Client: This site on a CheW-like domain-containing protein from Clostridium is mostly strand, with greasy side chains interleaved among charged ones. How does a nanobody cover the first kind without leaving the second short of partners? Here are the sequences, numbered sequentially rather than by an antibody scheme.

Target: MVEEQFVVFHLGKEEYAVQISQVKEIINYTEPTRMPASTDGMLGVINLRGKIVSIIDLGEKIGTGSQKELKDKKIIIIDNGNESYGVIVDEVTEVIKLNKEHIEKVDSQIIKGNKYITGIAKKENRLMIIIDLNLLTGEDVL

Starting nanobody: DVQLVESGGGLVQPGGSLRLSCAASESIFSSHTMAWYRQGPGEQRELVAVISASGIIIYADSVKGRFTISRDNAKNMVYLLMSNLRPEDTAVYYCNRFTGSPWGQGTQVTVSS

A model of the two together, with the target as the first chain:
């Protein structure tokens, strides 16, 4: 059984995991420049080494509250082959190995409106929500 | 001309410690997030630890609490202090940018009684 590594992060009280291959970089929160006519959850853009990167508040996009001050948060930089963008998360804690035996696929009707959630991982009495951040699109950022 | 040079590996007994060093070229190191990886016999290379230029540190769960990553930005060096080593830590250890670049030769760590 092939094991894959996942980056574990927090939104509110919950642990989430994303495949490490989706992650380009992890940085401290950088205040974005707000853009007019932004979609829900989009905070603006940052300049990352000469590249303009759109920044999304992932907690707002998924509908989870955040109690942590923005300056203490982290940004996960994603590149889905077409676009690069950043998602704000409360904290990034570790990398964990998971295989198919740890992961239970989630029925799409249960996760109404949250197409990004693809499963739940259970390992060593921990429960982590598996998220596919490559499913974020230009519609979700604009 | 060599962009990544890992060193400090060796043979050690279970419970022992080793300190790995990585010398990186400026083009690989400067302002980039650096990481240690390892590859055991017949296994895929896996991430062990990450350290960003600003000091964000993340560990693989299997080494958390036993390994410590650090960096010296003035010298373009990354270090991995490994303690309480176990046989399953046996691997060739590599450093690189988190987003990858050409790999170095690595340094062998062997943990056996």
């Amino acid at each position: 059984m092939v094991e894959e590594q996942f980056v574990v992060f927090h939104l509110g009280k919950e642990e989430y995991a994303v495949q490490i291959s989706q992650v380009k970089e992890i940085i401290n929160y950088t205040e974005p420049t707000r853009m007019p006519a932004s979609t829900d959850g989009m905070l603006g853009v940052i300049n990352l080494r000469g590249k303009i990167v759109s920044i999304i508040d992932l907690g707002e996009k998924i509908g989870t509250g955040s109690q942590k001050e923005l300056k203490d948060k982290k940004i996960i930089i994603i590149d889905n082959g077409n676009e690069s963008y950043g998602v704000i998360v409360d904290e990034v804690t570790e990398v964990i190995k998971l295989n198919k035996e740890h992961i239970e696929k989630v029925d799409s009707q249960i996760i109404k409106g949250n197409k990004y959630i693809t499963g739940i991982a259970k390992k060593e009495n921990r429960l982590m929500i598996i998220i596919d951040l490559n499913l974020l699109t230009g519609e979700d950022v604009l | 001309d060599v962009q990544l040079v890992e060193s400090g590996g060796g043979l050690v007994q279970p419970g022992g410690s080793l300190r790995l060093s990585c010398a990186a070229s400026e083009s690989i190191f400067s302002s980039h997030t650096m990481a240690w990886y390892r590859q055991g016999p017949g296994e895929q290379r896996e991430l062990v630890a990450v350290i960003s230029a600003s000091g964000i540190i993340i560990y693989a769960d299997s080494v958390k609490g036993r390994f410590t990553i650090s960096r010296d930005n003035a010298k373009n060096m990354v270090y991995l202090l490994m303690s309480n080593l176990r046989p399953e830590d046996t691997a060739v250890y590599y450093c690189n940018r988190f987003t990858g670049s050409p790999w170095g030769q690595g340094t062998q760590v062997t943990v056996s009684s």

Consultant: All structures and binding effects here are computed, and only experiments could confirm them. The starting framework does much of the work. Its E46 and K64 form salt bridges with target K97 and E94, while L47 hydrogen-bonds to target Q5 and rests against I20 and V95. The binder's Y59 and D61 pair backbone to backbone with V95, with CDR2 and CDR3 adding packing. This design is the incumbent until a step improves on it.

Client: What does F98Y do, in CDR3?

Consultant: It makes binding less likely, by the model. Phenylalanine lies against target I20, V23, K24 and E25. Tyrosine gains a hydrogen bond to the V23 backbone but lets go of I20 and E25, so the hydroxyl seems to cost more in fit than it returns.

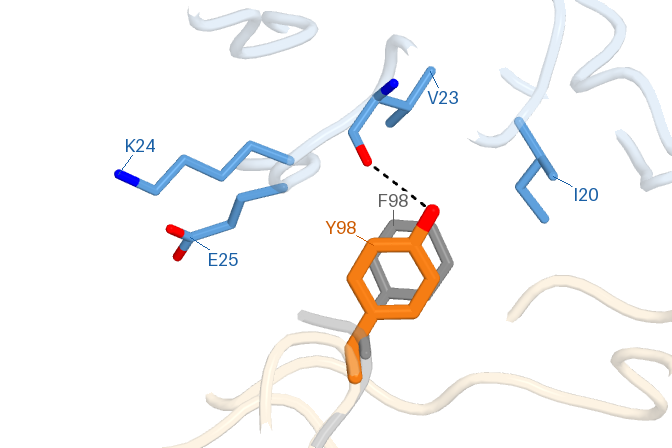
F98Y beside target I20, V23, K24 and E25, with the old side chain gray, the new one orange and target residues blue. Throughout, dashed lines are the polar contacts of just the one model drawn; some don't hold up in repeat predictions, and the text doesn't count them.

Client: And I58P, in CDR2?

Consultant: The model rates that far less likely to bind. Isoleucine touches target V92 and E94, whereas proline keeps only E94. Proline also lacks a backbone NH and may distort the neighboring strand pairing. New contacts from binder S31 to target R49 and binder S54 to target N28 do not compensate.

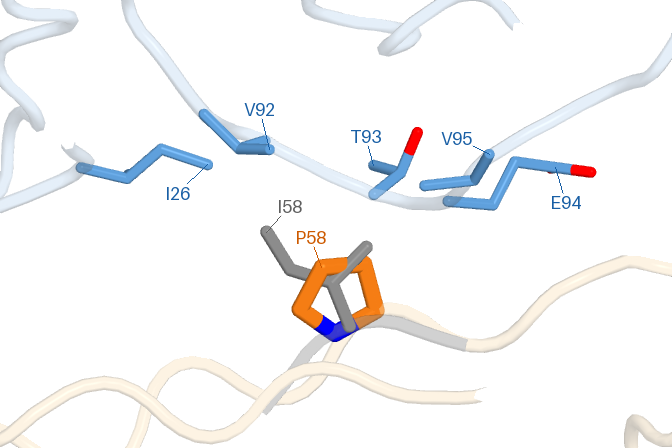
I58P with target I26 and V92 through V95.

Client: How about I57T, next door?

Consultant: This design is more likely to bind, by the model, and becomes the incumbent. Neither residue contacts the target steadily, but binder I58 now reaches target I26, and binder S31 makes a backbone hydrogen bond with R49. Threonine may help indirectly, by letting CDR2 settle differently.

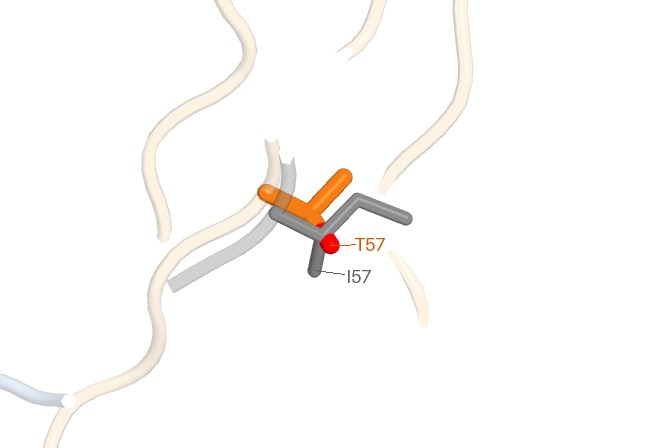
I57T, with no target residue close enough to draw.

Client: What about Y59V, at the end of CDR2?

Consultant: Predicted binding becomes far less likely. The backbone bond to target V95 survives, but the incumbent's new contacts with R49 and I26 disappear. I infer that tyrosine helps hold the binder's own shape in a way valine cannot.

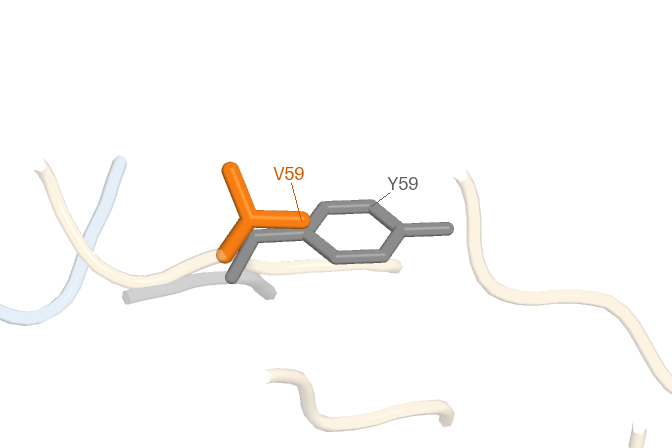
Y59V, with no target residue within drawing range.

Client: Suppose Y59N/T99Y, spanning CDR2 and CDR3?

Consultant: That pair is far less likely to bind, by the model. Asparagine keeps the backbone bond to target V95, and the new tyrosine leans on target K24 as threonine does. The contacts do not explain the drop, though losing Y59 is again a suspect.

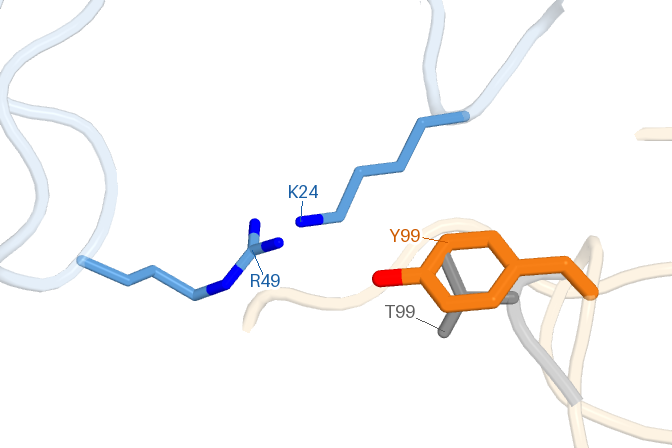
The T99Y edit near target K24 and R49.

Client: How does T33R/S54G fare, in CDR1 and CDR2?

Consultant: The model makes it far less likely to bind and cannot place it confidently. T33 only grazes target E25 and I26, while S54 hydrogen-bonds to target N28. Arginine may be too long, and glycine has no hydroxyl to offer, but their effects cannot be separated.

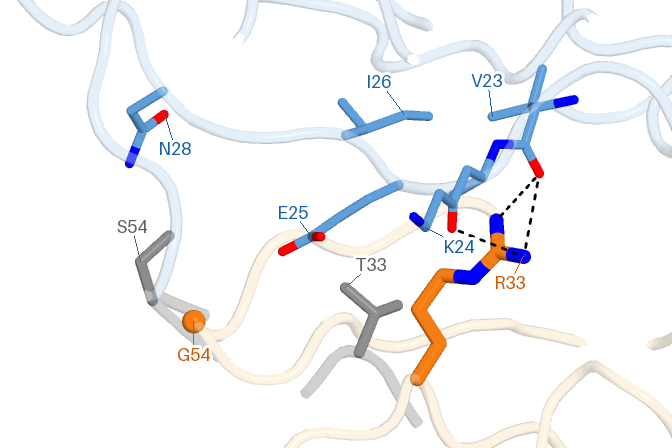
T33R/S54G with target V23 through I26 and N28.

Client: And T33R/F98W?

Consultant: Binding is again far less likely in the prediction, with no reliable docked arrangement. Tryptophan could crowd target I20, V23 and K24, where phenylalanine fits. Arginine is common to this step and the previous one, which raises suspicion without isolating it.

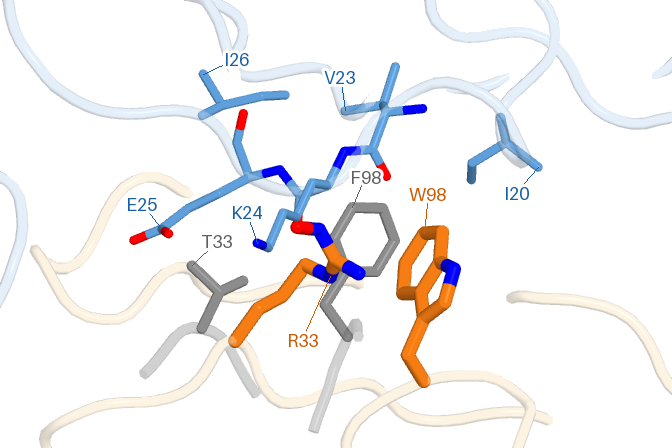
T33R/F98W with target I20 and V23 through I26.

Client: What happens with I58M?

Consultant: By the model, it is less likely to bind. Methionine retains target I26, V92 and E94 and extends to V7 and V95, so touching more is no guarantee. A flexible chain may pay more to be held still than compact, branched isoleucine does.

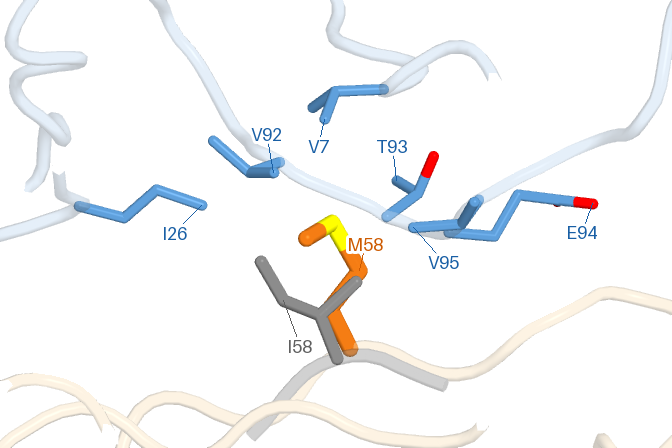
I58M among target V7, I26 and V92 through V95.

Client: What about T33N?

Consultant: The model finds it more likely to bind, so it joins I57T in the incumbent. Where threonine merely brushes target E25 and I26, asparagine hydrogen-bonds to the I26 backbone. Its amide appears to have the reach and polarity that an exposed strand edge needs.

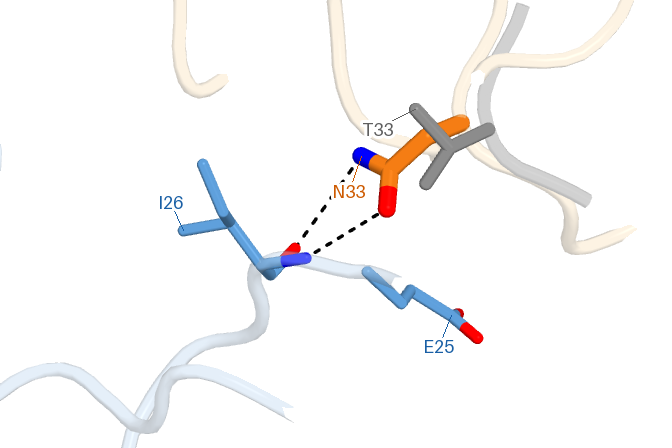
T33N beside target E25 and I26.

Client: Then N33D/S52I, in CDR1 and CDR2?

Consultant: Together they leave the design far less likely to bind, by the model, and its placement uncertain. Aspartate trades the amide that bonds to target I26 for a negative charge near E25. Isoleucine adds bulk where serine only skims I26. Either could be responsible.

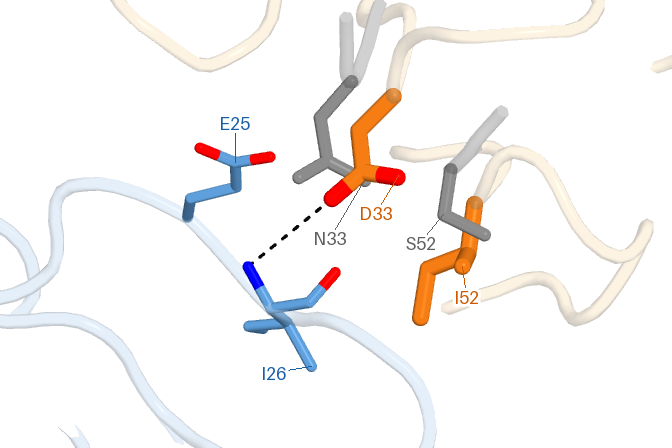
N33D/S52I near target E25 and I26.

Client: How does N33G/F98Y come out?

Consultant: It is far less likely to bind in the model, which settles on no convincing complex. Glycine removes the side chain that bonds to target I26, and tyrosine, already unfavorable alone, replaces the ring against I20 and V23. The two costs may compound.

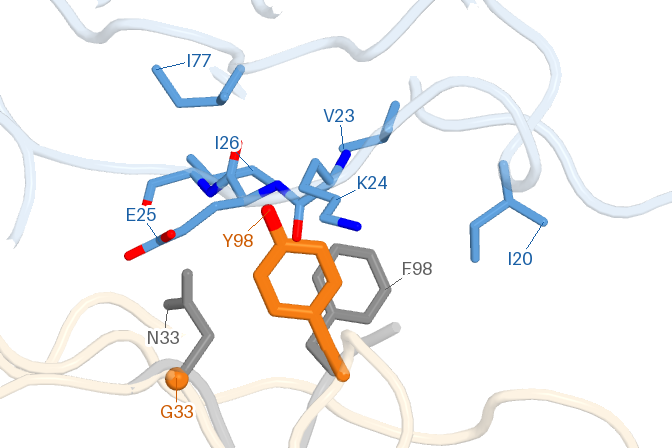
N33G/F98Y laid onto the earlier design's pose, with target I20, V23 through I26 and I77.

Client: What of I56Y, in CDR2?

Consultant: It is about as likely to bind as the incumbent, by the model, so isoleucine stays. Isoleucine covers target I27, N28 and K74. Tyrosine keeps K74 and trades the others for packing and a hydrogen bond at the V92 backbone, apparently an even exchange.

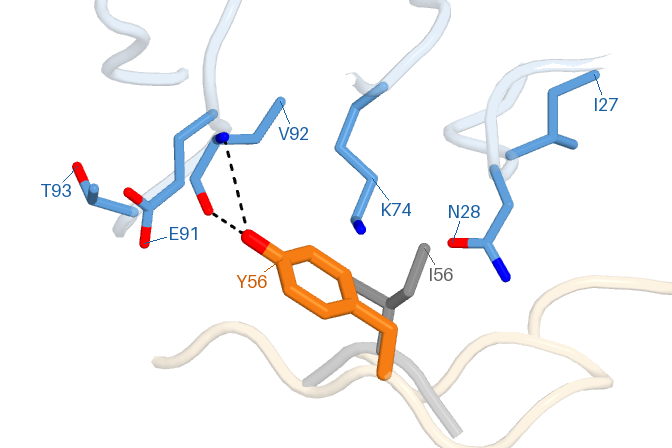
I56Y with target I27, N28, K74 and E91 through T93.

Client: And S31G/N33D, both in CDR1?

Consultant: The predicted chance of binding falls a long way, and no dependable pose emerges. In the incumbent, S31 packs and hydrogen-bonds with target R49, and N33 bonds to I26. Glycine may loosen the loop while aspartate brings its charge near E25, but this step cannot apportion the loss.

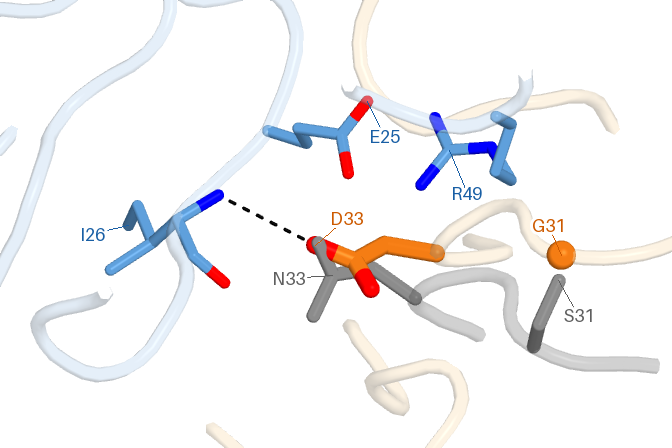
S31G/N33D with target E25, I26 and R49.

Client: What does N33A/Y59F give?

Consultant: A design far less likely to bind, by the model. Phenylalanine preserves the backbone bond to target V95, but alanine has no lasting target contact, and binder S54 loses its bond to target N28. The missing amide is a plausible cause, though the missing tyrosine hydroxyl could matter too.

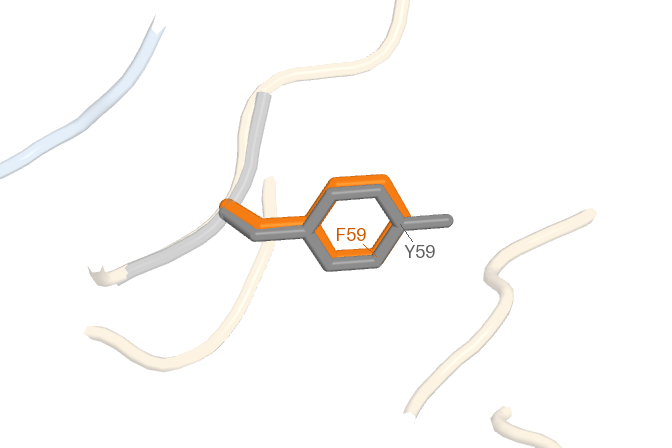
The Y59F edit, with no target residue near enough to show.

Client: How about I28T/T99H, in CDR1 and CDR3?

Consultant: Binding becomes more likely, by the model, and both edits enter the incumbent. T99 only leans on target K24, whereas histidine packs against I20 and hydrogen-bonds to the backbones of I20 and V23. Binder position 28 makes no steady contact either way, so histidine is the likelier contributor, though it is not isolated. Meanwhile binder N33 switches from the I26 backbone to that of K24, and the S31 and S54 hydrogen bonds lapse.

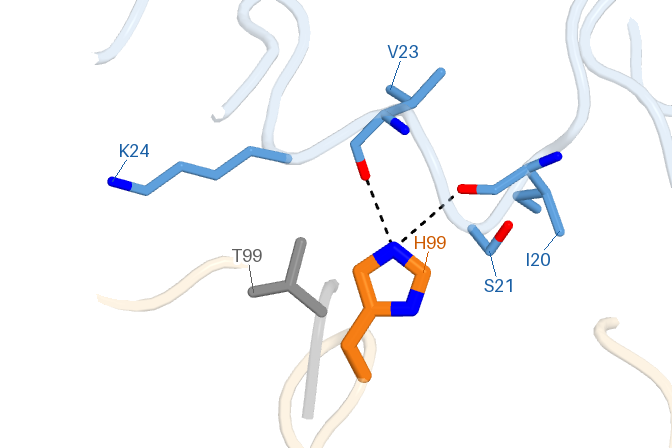
The T99H edit with target I20, S21, V23 and K24.

Client: What about N33H?

Consultant: The model considers it less likely to bind. Asparagine bonds to the target K24 backbone and rests on E25. Histidine stays against E25 and bonds to it instead, while binder I56 loses target I26. The larger ring may shift the fit away from the strand.

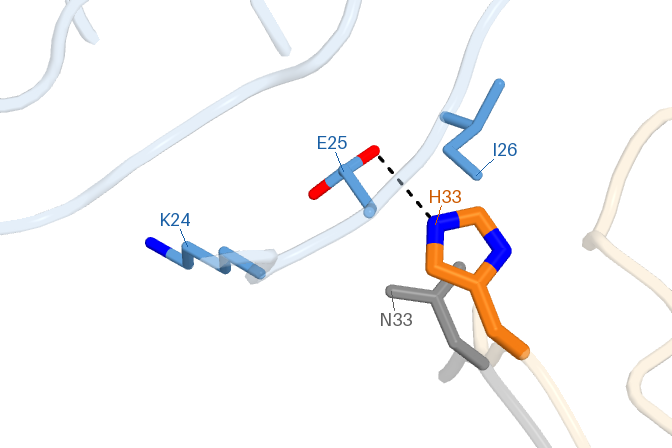
N33H beside target K24, E25 and I26.

Client: And N33D by itself?

Consultant: That edit alone makes binding far less likely, by the model, with no trustworthy placement. Aspartate is close to asparagine in size, but its side chain cannot donate a hydrogen bond to the K24 backbone and probably repels target E25. This could also suffice to explain the earlier pairs containing it.

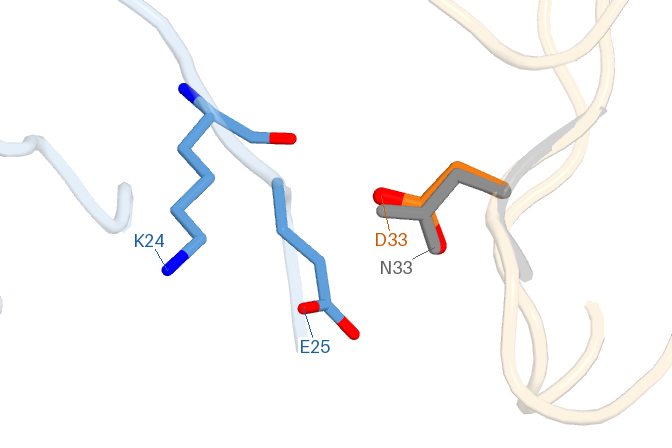
N33D laid onto the earlier design's pose, beside target K24 and E25.

Client: What does I56V do?

Consultant: The predicted likelihood of binding is essentially unchanged, and the incumbent stands. The shorter valine keeps target I26 and I27 but no longer reaches N28 or K74, suggesting that those contacts contribute little.

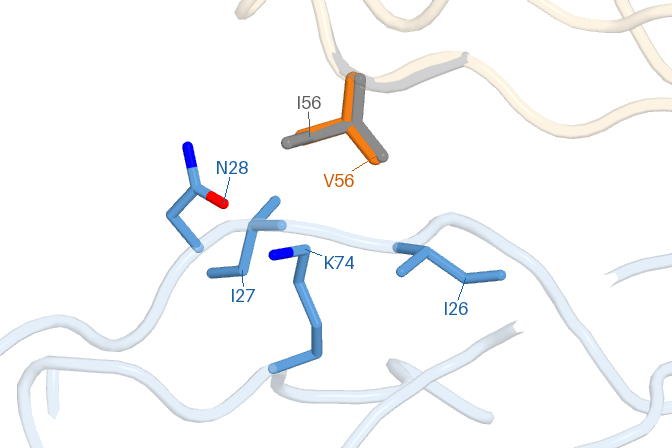
I56V with target I26, I27, N28 and K74.

Client: Which design comes out best overall?

Consultant: The one carrying I28T/T33N/I57T/T99H. By the model it is far more likely to bind than the start, and its interface is confidently predicted.

Its sequence: DVQLVESGGGLVQPGGSLRLSCAASESTFSSHNMAWYRQGPGEQRELVAVISASGITIYADSVKGRFTISRDNAKNMVYLLMSNLRPEDTAVYYCNRFHGSPWGQGTQVTVSS

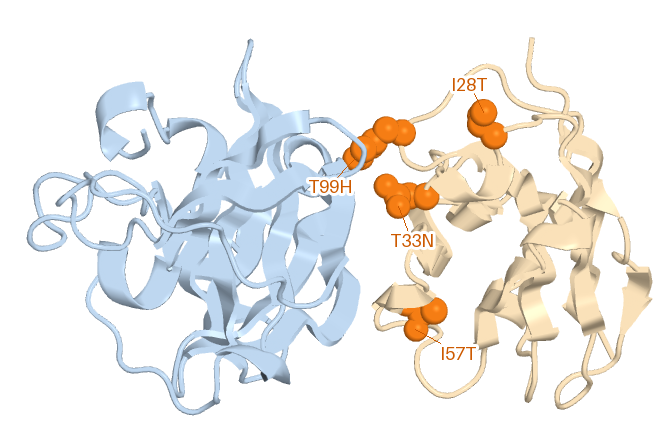
The final complex, with the target pale blue, the binder pale orange and side chains that differ from the start as orange spheres.

Client: So what does this target want from a binder?

Consultant: The predictions favor hydrogen bonds to its exposed backbone, flanked by well-fitted hydrophobic packing. On the binder, that means a small neutral amide at 33, phenylalanine at 98 against target I20 and V23, and branched isoleucine at 58 against target I26 and V92. Histidine at 99 is favored, at least alongside T28, as is threonine at 57. Y59 is best kept, although its bond to the target uses only backbone. Binder E46, L47, D61 and K64 anchor the interface around target T93 through K97, but no step tests them. Position 56 accepts isoleucine, valine or tyrosine.

The predictions disfavor negative charge or histidine at 33, proline or methionine at 58, valine at 59 and tyrosine at 98. An extra contact seems to help only when the surrounding fit can accommodate it.